Variants of a minibinder against a Phaseolus angularis ubiquitin-like protease family protein

The target is a ubiquitin-like protease family profile domain-containing protein from Phaseolus angularis.

Target sequence, possibly a single domain of the protein: MSQKETYTLCHTLMDSMHWQLMVIISKACKIIWFCSLHRKMKNDLRTMLQGVIGKSRGQLVQILYPKCNQQLDSWKCGFYVMCWIKTIIRAVITDDWNERFKSTSPIPEDTIRQIRQEWTAYLLQRWS

Starting minibinder sequence: EPHINPVFEGKDGNIYMFRFSLKSGEYSLMRFNPKTKKVTVRPISKDEFKKLLAKYGLDAEIIVKLLDKMYKKENQ

The two are predicted to dock like this:
Amino acid sequence: MSQKETYTLCHTLMDSMHWQLMVIISKACKIIWFCSLHRKMKNDLRTMLQGVIGKSRGQLVQILYPKCNQQLDSWKCGFYVMCWIKTIIRAVITDDWNERFKSTSPIPEDTIRQIRQEWTAYLLQRWS
Amino acid sequence: EPHINPVFEGKDGNIYMFRFSLKSGEYSLMRFNPKTKKVTVRPISKDEFKKLLAKYGLDAEIIVKLLDKMYKKENQ
């Protein structure tokens, strides 16, 4: 890999007991926001990110909202986040976010069961 | 209140989470082995936290600034 590799920063966020995923690409002054309930980033957080990222770059922070999987229940958001993290890391996603995340269908139950087995039930307990 | 935990997969197949306590201001590193289901958590210094973030290509200064702002807001 070259020394110019694009770095994808995957962050879990818990706000009002709902997990979202934020990918911070600070050099591009860009944030990719994933929410399984399709909620947008709150203004308080956007202002904080602008002050930290935009000030150091002299730019307005761009926020992208890919059309990601939408949960139909009230309890699976953490599993959605973990599935997205796995996809981003394993496929080394660094660009074309709207093209790579264009399905709003719920994540299949088999995929949720697999992620629970692999990563998430134990980690979610430890996070709280 | 919102907080941020950087997450990545190491070359060893383990899942690593950089943790920050909004209550205590302390940093730690969580490691999850998905094959054995074992979790370990160890405290780390702010300097080690920044070094590890940089090692994995993460913007350590931006992340630390964000965490510091969140810490101040939570404790005001």

All structures and effects described here are predictions from a structural model, and none has been verified by experiment.

The binder mutation V39H is predicted to be neutral relative to the starting design. On the fourth strand, valine only grazes target Y122, whereas the longer histidine lies against target A121 and Q125. Reaching this helical surface brings no evident advantage, and the starting design remains the current lead.

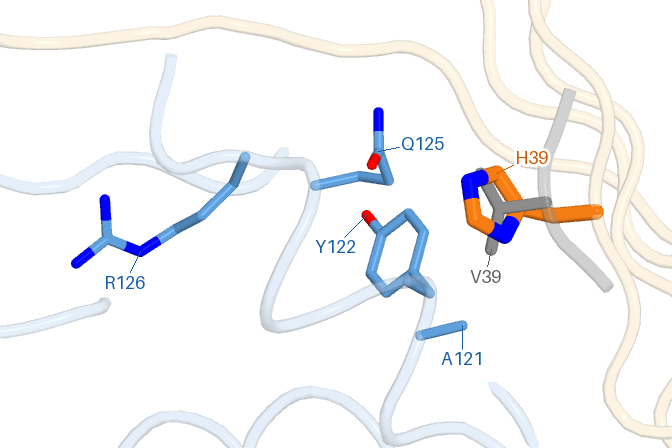
Binder V39H near target A121, Y122, Q125 and R126, with the old side chain in gray, the new one in orange and target residues in blue. Each close-up shows one of several predicted models, with close polar atoms joined by dashes; only those that persist from model to model count as bonds in the text.

The D68E+K69E variant, altered in the binder's second helix, is expected to bind about as well as the current lead. Position 68 has no persistent target contact with either side chain. Binder K69 rests on target M48 and V52, and glutamate retains only M48, while binder P2 gains contact with target D15. A positive charge at position 69 thus seems dispensable. Neither mutation is kept.

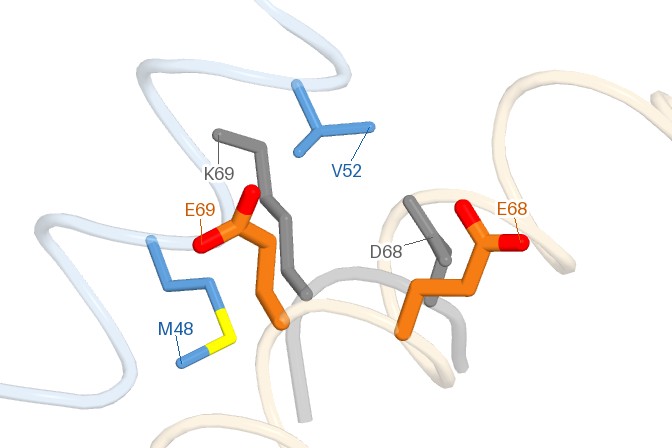
Binder D68E+K69E, shown with target M48 and V52.

H3K+Y56K is predicted to be tolerated, without improvement. On the first strand, binder H3 skims target T12, L13 and M14, and its replacement puts a positive charge near target R126. In the first helix, position 56 trades a marginal contact with target Y7 for one with target K4. Binder L66 also picks up target M48. Any charge repulsion carries no apparent net cost, and the current lead stands.

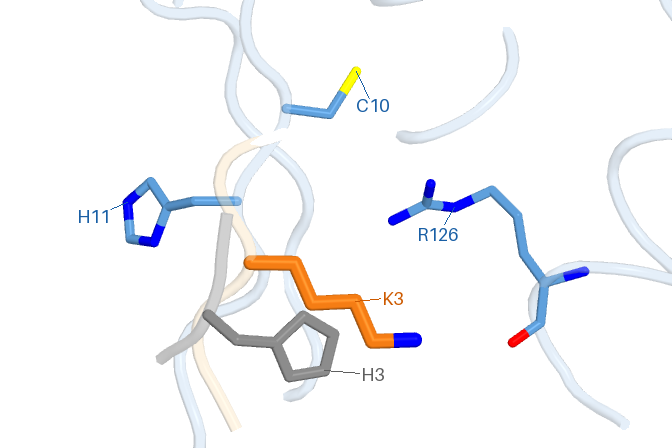
Binder H3K beside target C10, H11 and R126.

With I4M+E9F, predicted binding is essentially unchanged. Binder I4 nestles against target H11, L13 and M22, whereas methionine meets target C10. Phenylalanine at position 9 preserves contact with target I89 but cannot form the glutamate's salt bridge to target R90. The binder shifts, and its N5 and V7 lose their backbone hydrogen bonds to target T12 and C10. The contacts do not explain why these losses are tolerated. The variant is set aside.

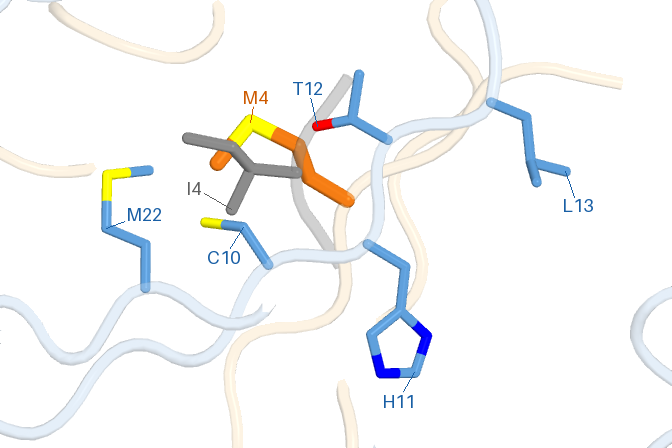
Binder I4M among target C10, H11, T12, L13 and M22.

The I4S+F8M+F32Y variant is a poorer predicted binder than the current lead. The model cannot place it reliably, so only the former contacts can be interpreted. Serine removes the hydrophobic side chain that lies against target H11, L13 and M22, and tyrosine adds a hydroxyl to the third-strand ring that meets target E118, W119 and Y122. Binder F8 merely brushes target I89. Any of the mutations could contribute.

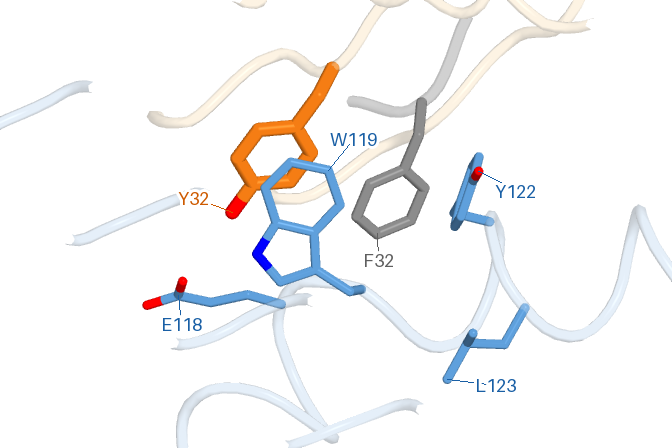
Binder F32Y with target E118, W119, Y122 and L123.

P6N+M17W is predicted to be deleterious. In the current lead, binder P6 sits against target H11, while binder M17, on the second strand, makes no lasting contact. The variant has no well-defined binding mode. Losing proline may loosen the first strand, or tryptophan may be too bulky at position 17, but the two effects cannot be separated.

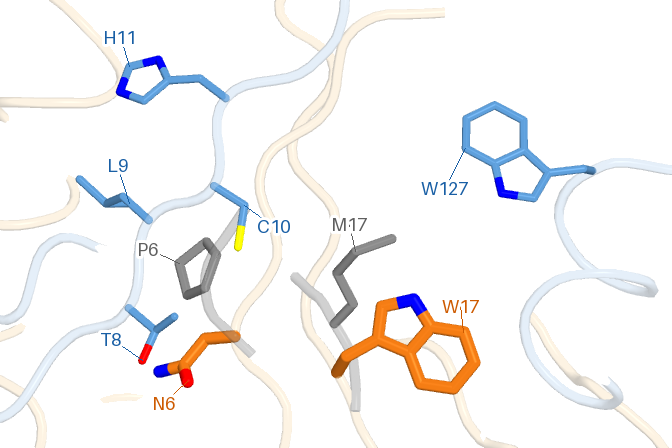
Binder P6N+M17W with target T8, L9, C10, H11 and W127.

Together, P2Y+H3F+L58W are predicted to diminish binding. The binder loop residues P2 and L58 originally contact target L13 and L9, respectively, and binder H3 lightly touches the same stretch of the target. Larger aromatic side chains might crowd this target strand, although the variant's placement is too uncertain to confirm it.

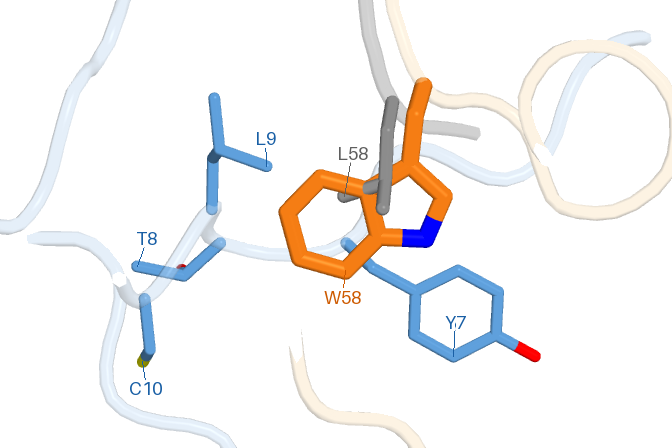
Binder L58W next to target Y7, T8, L9 and C10.

F32H+K69Y is predicted to be neutral. Histidine at position 32 keeps the contact with target E118 but gives up W119 and Y122, and tyrosine at position 69 keeps target M48 but gives up V52. Elsewhere, binder H3 reaches target W19, binder N5 gains a hydrogen bond to target T12, and binder L66 moves from target V52 to M48. These gains and losses may cancel, and the pair is not adopted.

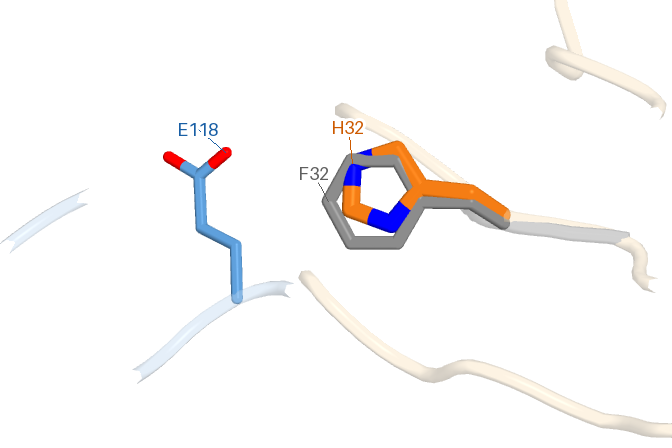
Binder F32H near target E118, with the old binder superimposed on the new pose.

The E1K+G57Y+M70R variant is expected to be a weaker binder. Binder E1 and G57, both in loops, only graze target M14 and Y7, respectively, while binder M70 leans on target M48 from the second helix. No dependable complex emerges for the variant. A charge beside target M48 and the loss of a flexible glycine are both plausible causes, though neither is tested alone.

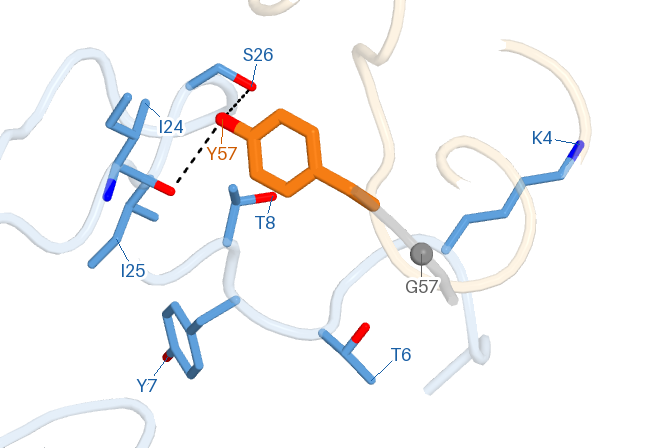
Binder G57Y with nearby target residues, including T6, Y7, T8, I24 and S26.

I62R is predicted to be severely damaging. From the second helix, binder I62 fits against target V52 and I53, a hydrophobic patch well matched to a branched aliphatic side chain. With arginine, the model no longer settles on a bound arrangement, probably because a long, charged side chain is costly to bury there. The starting design is still the current lead.

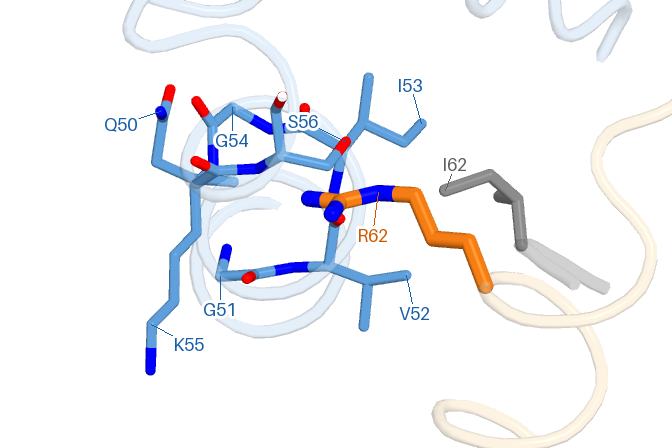
Binder I62R near target V52, I53 and their neighbors, with the variant superimposed on the earlier design's pose.

The I15W+F32H variant is a better predicted binder. On the second strand, binder I15 contacts only target W119, whereas the broad tryptophan ring spans target I85, K86, I89 and W119. Binder H32 lies against target W119 and Y122 and hydrogen bonds to the backbone of target E118, while binder E9 loses contact with target I89. Since F32H is neutral alongside K69Y, the tryptophan may matter more, but no variant isolates it. This design becomes the current lead.

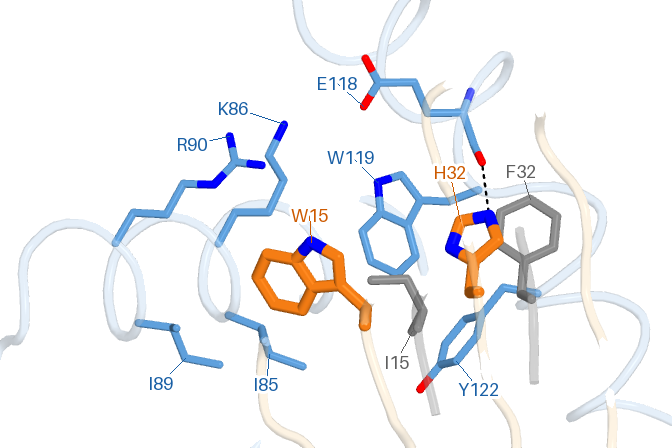
Binder I15W+F32H with target I85, K86, I89, R90, E118, W119 and Y122.

M17E is predicted to boost binding. In the current lead, binder M17 now touches target Y122 and R126. Glutamate stays against Y122, hydrogen bonds to it and forms a salt bridge with R126, which probably makes better use of these polar groups. Binder H3 also gains contacts with target H11 and T12, while binder M30 and L66 lose target Q125 and V52, respectively. The mutation is carried forward.

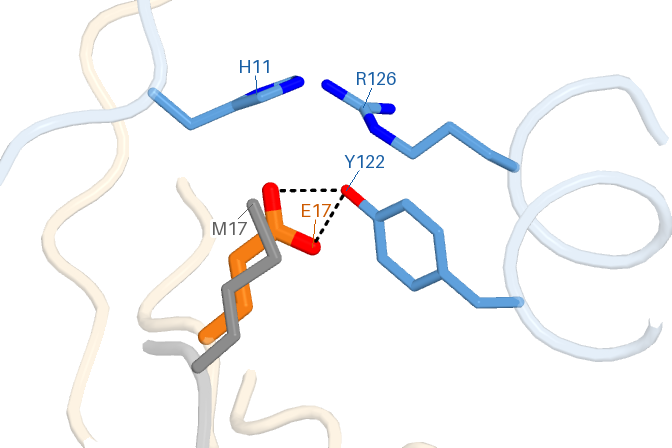
Binder M17E beside target H11, Y122 and R126.

F8T+E17Y+K65V is predicted to be advantageous. Tyrosine at position 17 forfeits the salt bridge but fits against target M82 and Y122 and hydrogen bonds to target W119, suggesting that a ring with a polar tip suits this site. Position 8 still only brushes target I89, and position 65 still rests on target V52. Binder H32 gains a hydrogen bond to target W119 and binder P34 meets target E118 and W119, while binder H3 lets go of target H11 and T12. The individual contributions are unresolved, and all three mutations enter the current lead.

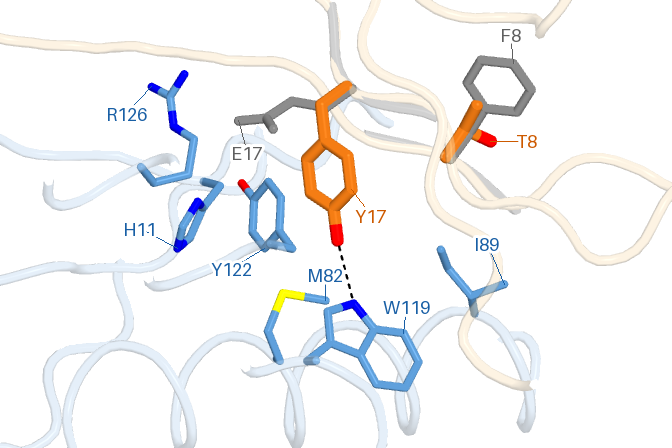
Binder F8T+E17Y with target H11, M82, I89, W119, Y122 and R126.

The N5V+W15I variant is expected to be a much weaker binder. In the current lead, binder N5 pairs through its backbone with target H11, whereas valine only skims target T8, L9 and C10. Isoleucine at position 15 holds none of the tryptophan's contacts. The binder moves, its H3 losing target L13 and R126 and its I4 losing target M22, although its Y17 gains packing against target W119. Both disrupted strand pairing and loss of the large ring may contribute.

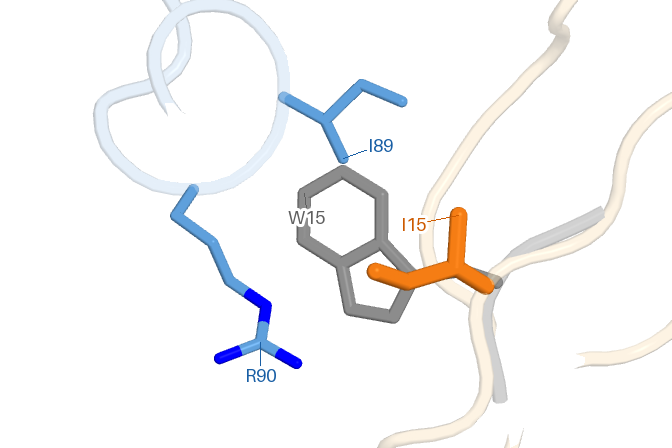
Binder W15I near target I89 and R90, with the old binder superimposed on the new pose.

K37M is predicted to diminish binding sharply. Binder K37, on the fourth strand, makes only glancing contact with target Q117, E118 and A121, and methionine is similarly peripheral. The binder shifts, and its R19 no longer sits near the like-charged target R126. These contacts do not account for so large an effect, although lysine may offer a loose attraction to target E118.

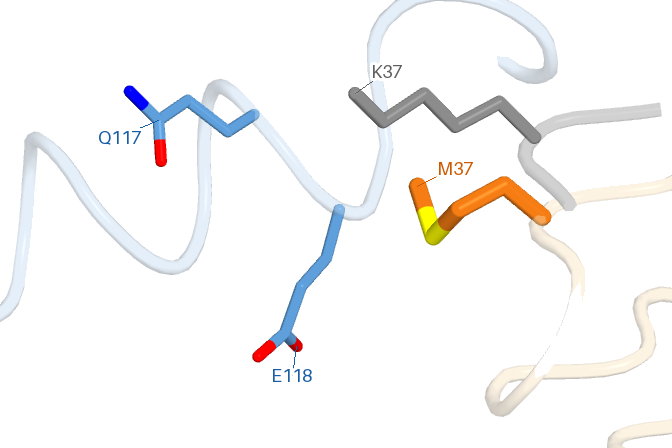
Binder K37M next to target Q117 and E118.

The N5S+K37S variant is a far poorer predicted binder. Serine at position 5 lacks the backbone hydrogen bond to target H11, and serine at position 37 scarcely reaches target Q117, T120 and A121. As the binder repositions, its P2 loses target M14 and its H3 loses both backbone pairing and packing with target L13. Either mutation could be responsible, and neither is retained.

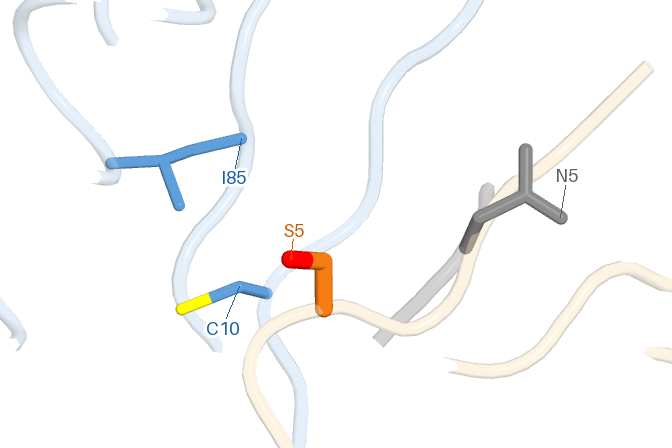
Binder N5S near target C10 and I85, with the old binder superimposed on the new pose.

I62V is predicted to be tolerated, with no gain. Binder I62 now contacts target S26, V52 and I53, and the shorter valine keeps the two hydrophobic partners. Taken with I62R, this suggests that nonpolar character matters more here than exact size. The current lead is unchanged.

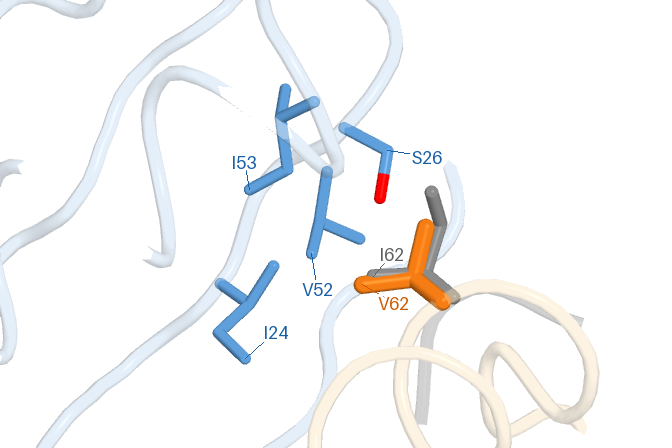
Binder I62V with target I24, S26, V52 and I53.

The best design overall carries F8T+I15W+M17Y+F32H+K65V relative to the starting design and is a far better predicted binder.

Final sequence: EPHINPVTEGKDGNWYYFRFSLKSGEYSLMRHNPKTKKVTVRPISKDEFKKLLAKYGLDAEIIVVLLDKMYKKENQ

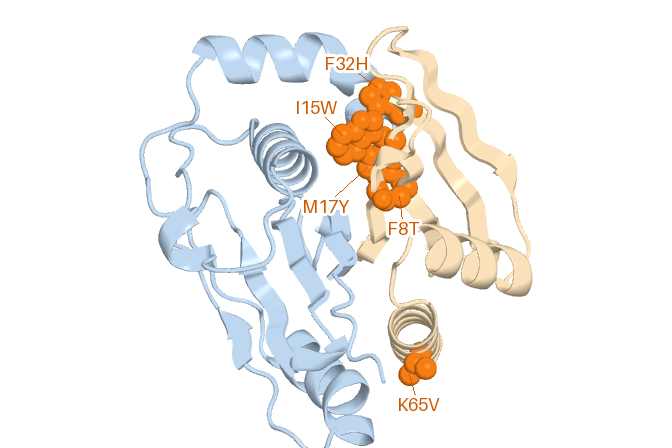
The final complex, with the target in pale blue, the binder in pale orange and side chains that differ from the start as orange spheres.

The predictions favor a binder whose first strand pairs with the target, through backbone hydrogen bonds from binder H3, N5 and V7 to target L13, H11 and L9. Next to this pairing, they favor aromatic side chains facing the target helices. In the best combination, tryptophan at position 15 covers target I85, K86, I89 and W119, tyrosine at position 17 meets target M82, W119 and Y122, and histidine at position 32 hydrogen bonds to target E118 and W119. Glutamate also outperforms methionine at position 17, so hydrogen bonding appears useful there.

On the binder's second helix, the predictions favor a branched hydrophobic residue at position 62 against target V52 and I53, with binder L66 and M70 covering the surface around target M48. Binder E9 and K73 form salt bridges with target R90 and D44, although the former seems dispensable in the starting design, where positions 39, 68 and 69 also accept substitutions. The predictions argue against arginine at position 62 and against replacing binder K37, despite its sparse contacts. They also disfavor combinations that replace binder N5, shrink binder W15 or add several bulky rings along the target strand.